A binder for this site on WalR, a bacterial transcriptional regulator, faces a chemically mixed surface. The nonpolar side chains of Phe, Ile, Met and Ala lie among charged groups and exposed backbone, and any polar group that is covered must be compensated for the water it loses. Variants of an 82-residue helical minibinder were compared at this site, each made from the best design so far, termed the incumbent. All structures and outcomes were predictions, with no measured affinities behind them.

Target sequence: MREIKLLLVDDEQDFVETLAERLRLRDFGSTVALDGETALSIVQEGVPDVMLLDIMMPGINGLEVLERVKENYPNVQVIIVTGHGGEKEKTRAMQLGAFAYMTKPVDFETLIITIMAAFEQINVEP

Starting binder: MSKEERERRRRERIEKLILEVEKKARETIKESGDEELLAEFEKFVKENESEYDNPEKQKEILQTLLNFVNQGEKVIREQEAQ

The binder faced WalR with helices 1 and 3. Below, residues numbered above 82 belong to the target, and all others to the binder.

## Variant 1: L17V/V21R

On helix 1, Leu17 lay against target Met116 and Ala117, while Val21 grazed Ile113. Against the starting design, L17V/V21R lost heavily on predicted binding. No reliable bound arrangement emerged. Valine may have been too short at position 17, or arginine too large and charged beside Ile113, but the two effects could not be separated.

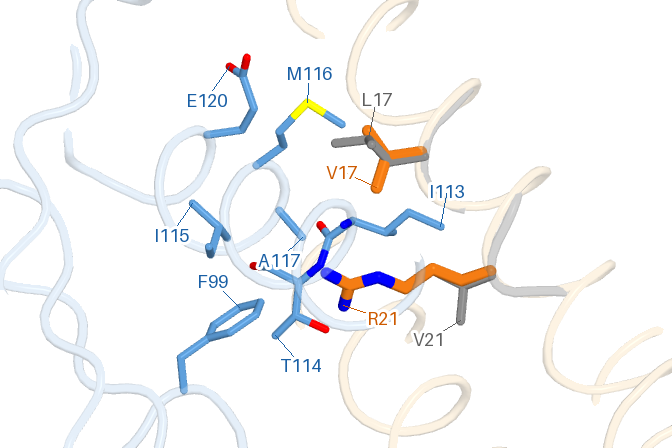
L17V/V21R overlaid on the earlier pose, with old side chains gray, new ones orange, and target residues, including Ile113, Met116 and Ala117, blue. Each close-up shows one of several predicted models, with close polar atoms joined by dashes; only those that persist from model to model count as bonds in the text.

## Variant 2: I14V/L66Y

Ile14 on helix 1 touched target Glu120, and Leu66 on helix 3 touched Phe99 and Thr114. For I14V/L66Y, binding was expected to fall sharply. The binder could not be placed with confidence. Tyrosine possibly crowded a space suited to leucine, although shortening residue 14 may also have contributed.

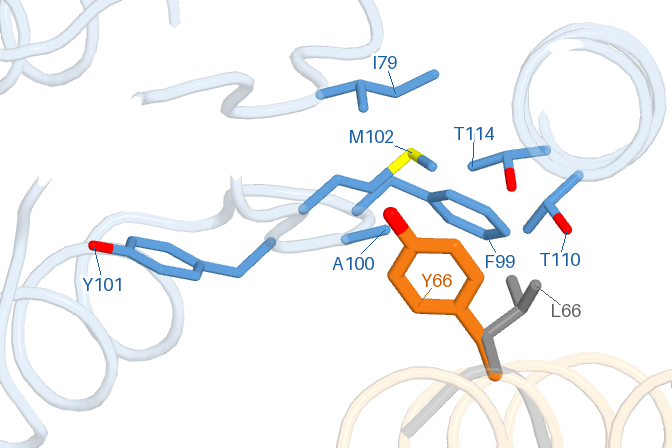
L66Y superimposed on the earlier pose near target Phe99, Met102 and Thr114.

## Variant 3: I14M/N70Q

Ile14 rested on target Glu120, while Asn70 on helix 3 only brushed Lys90, Tyr101 and Thr103. Modelling placed I14M/N70Q far above the starting design, and it became the incumbent.

Met14 reached Ala117 as well as Glu120, and Gln70 met Met102 on the target strand. Leu17 and Val21 settled against Ile113 and Arg10 against Glu120, although Gln63 and Leu66 lost their packing on Phe99, and Lys74 its salt bridge to Glu87. The longer, flexible side chains plausibly seated both helices better, but neither change could take sole credit.

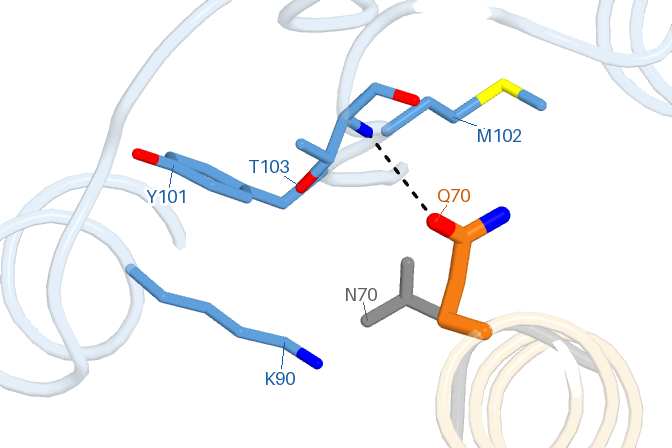
N70Q beside target Lys90, Tyr101, Met102 and Thr103.

## Variant 4: K24E

Lys24 on helix 1 lay against target Asp107 and formed a salt bridge with it. For K24E, predicted affinity declined steeply, and no dependable complex was obtained. Reversing the charge probably turned an attraction into repulsion between two carboxylates.

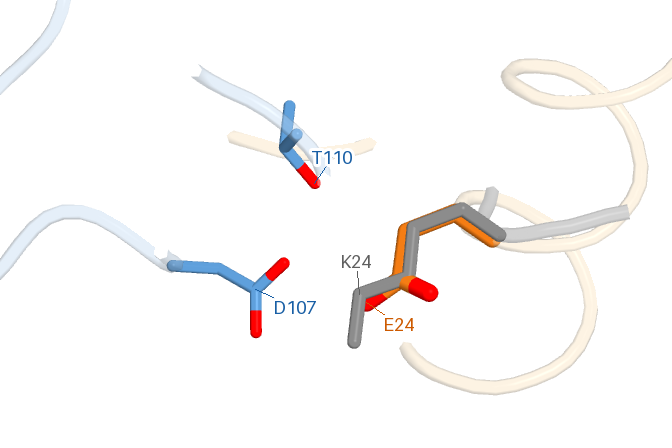
K24E with target Asp107 and Thr110.

## Variant 5: R13Q/N67E

Arg13 on helix 1 formed a salt bridge with target Glu120, and Asn67 on helix 3 hydrogen-bonded to Lys90. Modelled with WalR, R13Q/N67E seemed no different as a binder and was not retained. Gln13 still touched Glu120 without the bridge, while Glu67 scarcely reached Lys90. Either these polar links were worth little in water, or attraction between Glu67 and Lys90 offset their loss.

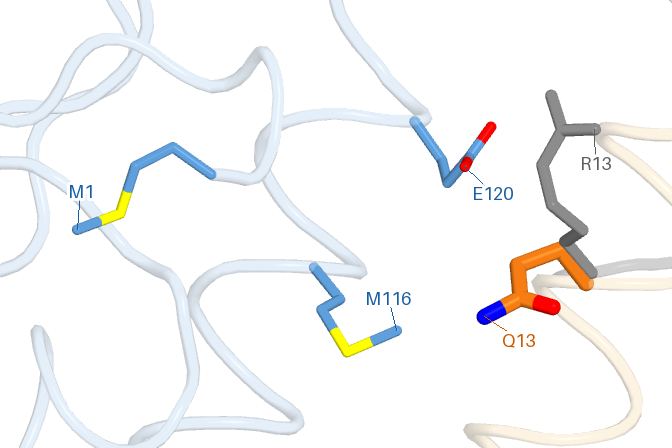
R13Q with target Met116 and Glu120.

## Variant 6: L17S/L66K

Leu17 now covered target Ile113, Met116 and Ala117, and Leu66 touched Thr114. Introducing L17S/L66K greatly weakened computed binding and left the pose uncertain. Serine would remove most of one hydrophobic contact, and lysine could bury a charge at the other, so either might have been responsible.

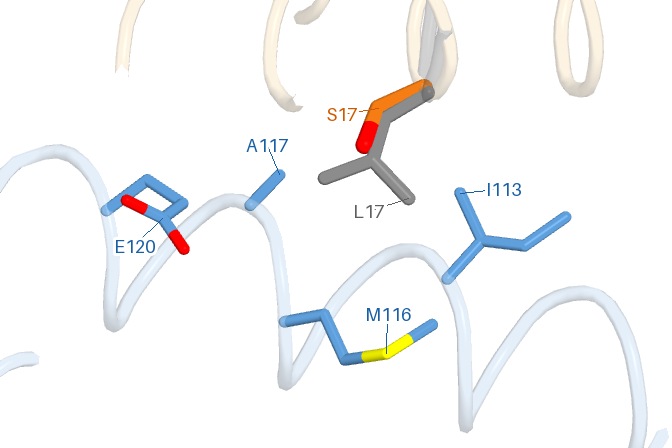
L17S overlaid on the earlier pose near target Ile113, Met116 and Ala117.

## Variant 7: N67L

N67L replaced the amide that hydrogen-bonded to target Lys90. Against the incumbent, it was predicted to lose on binding. Leu67 made only glancing contact with Lys90, and Gln70 left Met102. Since glutamate had been tolerated here alongside R13Q, polarity near the lysine may have mattered more than the hydrogen bond itself.

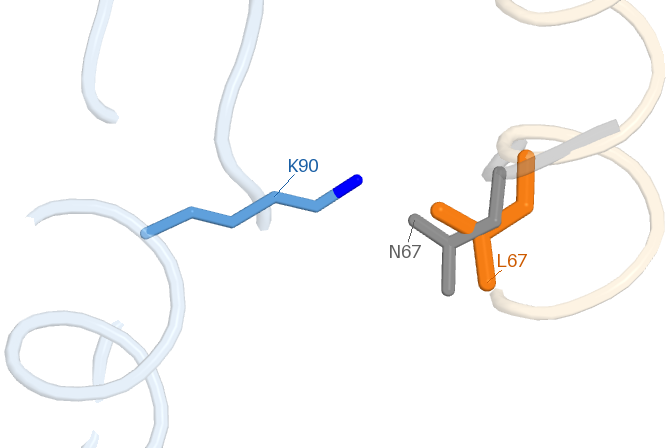
N67L beside target Lys90.

## Variant 8: R6E/M14V

Arg6 on helix 1 had no persistent target contact, whereas Met14 spanned Ala117 and Glu120. For R6E/M14V, binding was expected to fall. Val14 touched only Glu120, and Leu62 lost contact with Phe99. The short reach of valine was the likelier cause, though the charge reversal at position 6 could not be excluded.

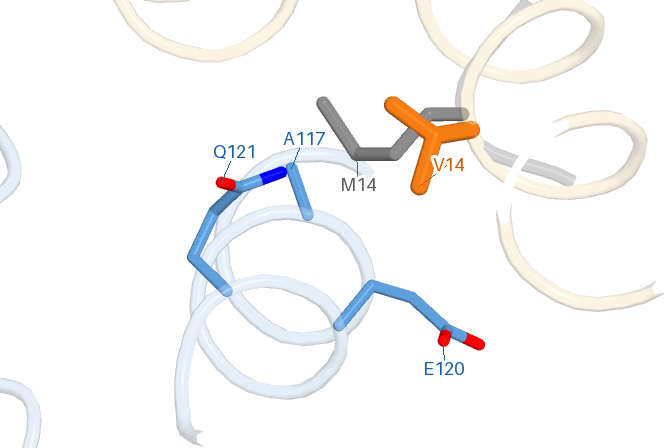
M14V with target Ala117, Glu120 and Gln121.

## Variant 9: K59Y

Lys59 on helix 3 lay along target Phe99 and Gln121. The calculation placed K59Y below the incumbent. Tyr59 kept both partners, but further along the helix Leu66 lost Thr114 and Gln70 lost Met102. The rigid ring may have shifted a helix that the flexible lysine had allowed to settle.

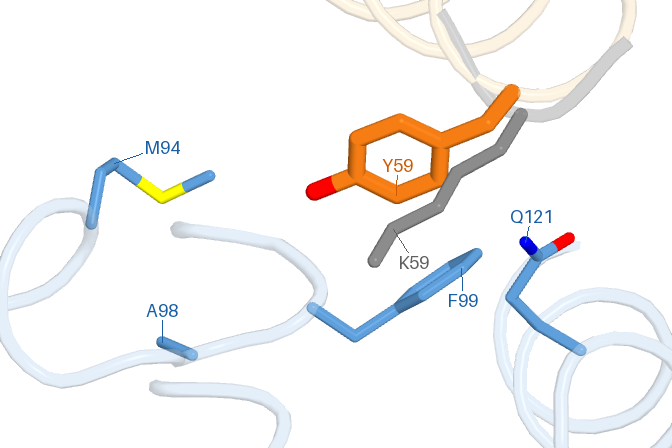
K59Y among target Met94, Ala98, Phe99 and Gln121.

## Variant 10: Q70S

Gln70 rested against target Met102. For Q70S, predicted affinity held steady, and the incumbent was kept. Ser70 made no lasting contact, suggesting that the Met102 contact was dispensable and that methionine had supplied more of the gain from I14M/N70Q.

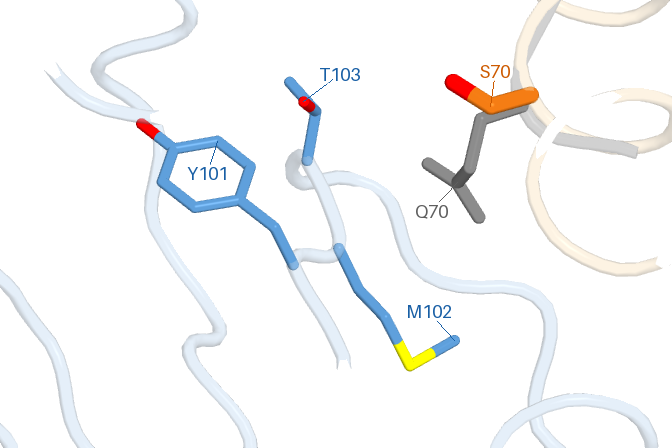
Q70S beside target Tyr101, Met102 and Thr103.

## Variant 11: E20R

Glu20 on helix 1 leaned on target Ile113. E20R left computed binding essentially as it was and was not adopted. Arg20 also touched Ile113, while Gln70 slipped off Met102. Position 20 probably made its contact through methylene groups, which both side chains supply regardless of charge.

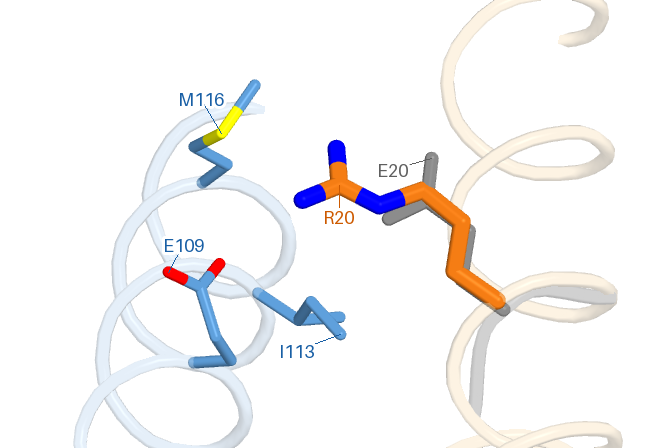
E20R with target Glu109, Ile113 and Met116.

## Variant 12: L62F

Leu62 on helix 3 contacted target Phe99 and Ala117. Against the incumbent, L62F won on predicted binding and was carried forward.

Phe62 kept both contacts and added Ile113 and Thr114, linking the target's loop and helix. Val21 gave up Ile113 and Leu66 gave up Thr114, so the ring in effect took over their partners. It probably filled this largely nonpolar space more completely than leucine, burying more surface without introducing a polar group.

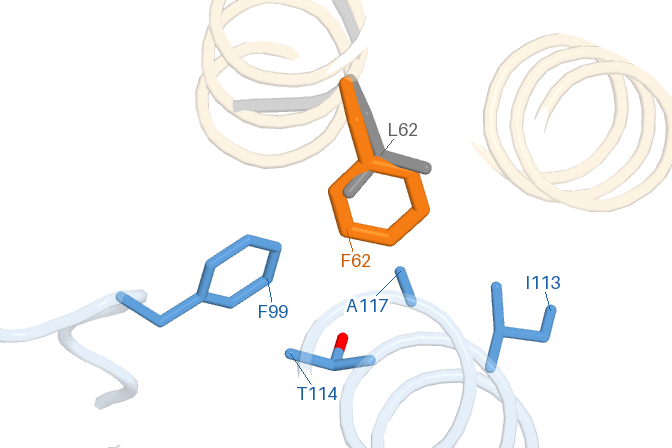
L62F among target Phe99, Ile113, Thr114 and Ala117.

## Variant 13: V69F

Val69 on helix 3 only skimmed target Thr110. For V69F, binding was expected to hold, and valine stayed. Phe69 lay against Asp107 and Thr110, while Gln70 lost Met102. An aromatic ring presumably earned little by covering such polar neighbours.

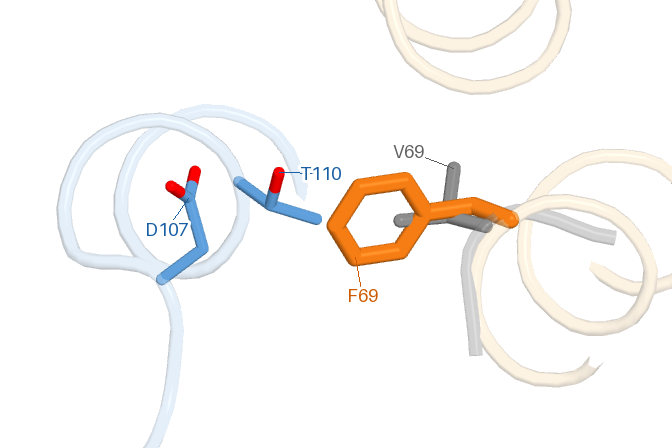
V69F with target Asp107 and Thr110.

## Variant 14: Q63L

Gln63 on helix 3 hydrogen-bonded to the backbone of target Phe99. Modelling placed Q63L level with the incumbent, which was retained. Leu63 packed against Phe99 and Ala100, and Met14 lost Glu120. New nonpolar contact apparently compensated for the missing hydrogen bond.

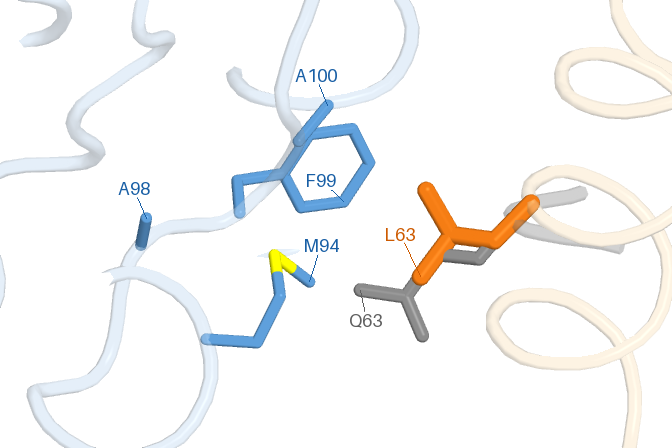
Q63L near target Met94, Ala98, Phe99 and Ala100.

## Variant 15: L17M/Q70S

Leu17 touched target Met116 and Ala117, while Gln70 touched Met102 and now also hydrogen-bonded to the Tyr101 backbone. For L17M/Q70S, predicted affinity declined.

Met17 added Ile113, and Ser70 merely grazed Thr103. Met14 exchanged Ala117 for Phe99, and Arg10 traded its packing on Glu120 and Val124 for hydrogen bonding to Gln121. The earlier tolerance of Q70S pointed to Met17 displacing helix 1, but that comparison preceded Phe62, and losing the Tyr101 bond may also have mattered.

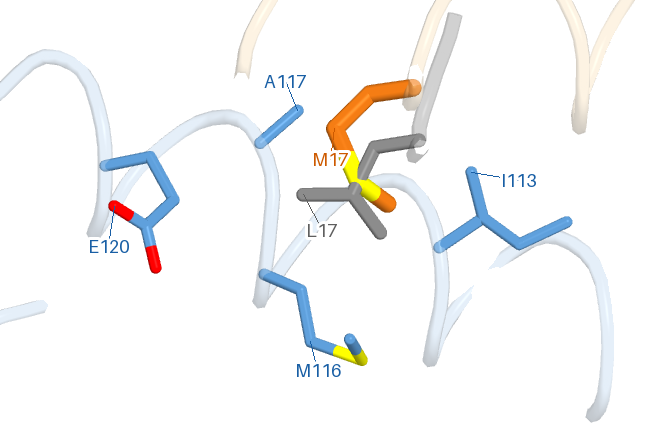
L17M with target Ile113, Met116, Ala117 and Glu120.

## Variant 16: E20L/K74A

Glu20 touched target Ile113, and Lys74 on helix 3 no longer had a stable partner. In the modelled complex, E20L/K74A seemed neither stronger nor weaker and was set aside. Leu20 maintained the Ile113 contact, Ala74 remained unengaged, and Gln70 lost Met102. Position 20 thus appeared to accept acidic, basic and nonpolar side chains alike.

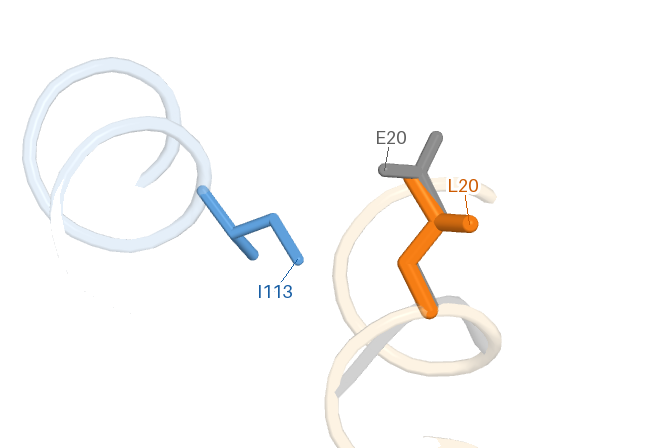
E20L beside target Ile113.

## Variant 17: R13E/K24Y

Arg13 and Lys24 formed salt bridges with target Glu120 and Asp107, respectively. Introducing R13E/K24Y weakened computed binding.

Both bridges disappeared: Glu13 remained against the like-charged Glu120, and Tyr24 found no steady partner. Met14, Lys59 and Gln63 gained contacts around target Ala98 to Ala100, while some with Ile113, Glu120 and Gln121 were lost. Poorer charge complementarity was the likely cause, consistent with K24E, although the share of each change was unresolved.

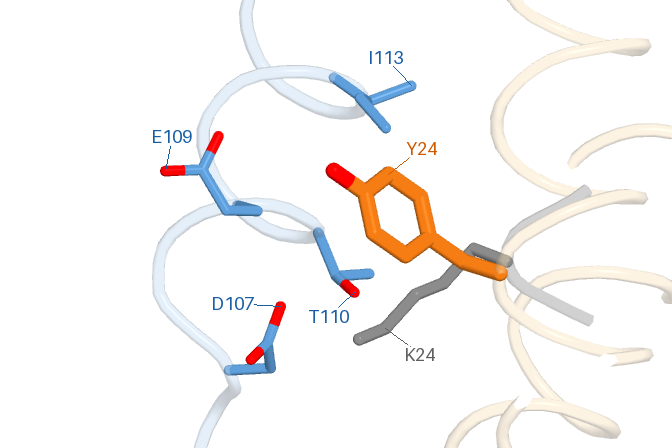
K24Y near target Asp107, Glu109, Thr110 and Ile113.

## Variant 18: P55I

Pro55, in a binder loop, made marginal contact with target Val124. Against the incumbent, P55I was predicted to tie on binding and was not kept. Ile55 rested more fully on Val124, but this contact near the end of the target chain was probably too peripheral to matter.

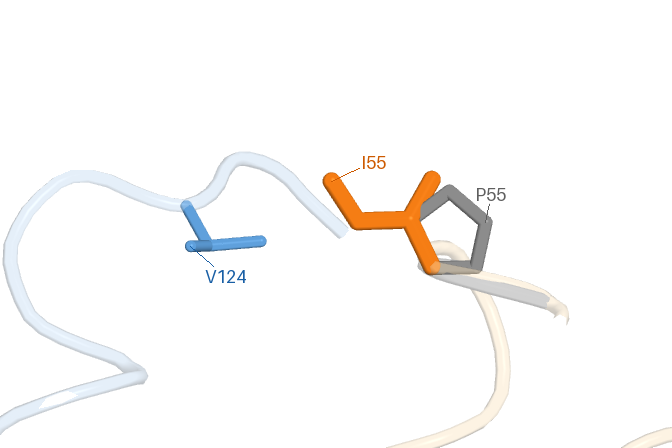
P55I beside target Val124.

## The preferred design

The best design overall was I14M/L62F/N70Q, which had a confidently modelled interface and ranked far above the start in predicted binding.

Final sequence: MSKEERERRRRERMEKLILEVEKKARETIKESGDEELLAEFEKFVKENESEYDNPEKQKEIFQTLLNFVQQGEKVIREQEAQ

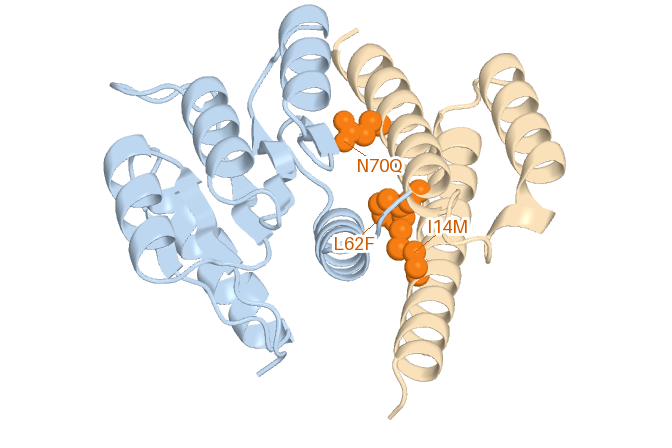
The final complex, with WalR pale blue, the binder pale orange, and the side chains changed by I14M/L62F/N70Q as orange spheres.

The predictions favored a hydrophobic centre fitted to target Phe99, Ile113, Met116 and Ala117. The binder supplied it with an aromatic ring at position 62, a long, flexible methionine at 14 and leucine at 17. Around this centre they favored a positive charge at 24 opposite Asp107, lysine over tyrosine at 59, and a polar residue at 67 near Lys90. Arg10 and Arg13 engaged Glu120, although the Arg13 salt bridge appeared replaceable. Positions 20, 55, 63, 69 and 74 tolerated the changes tried, and position 70 accepted serine when changed alone.

The predictions argued most directly against an acid at 24. Paired changes also cautioned against short side chains at 14 or 17, methionine at 17, arginine at 21, and tyrosine or lysine at 66. Added bulk was favored where it fitted the nonpolar space between target Phe99 and Ala117, and brought no predicted benefit at the rim.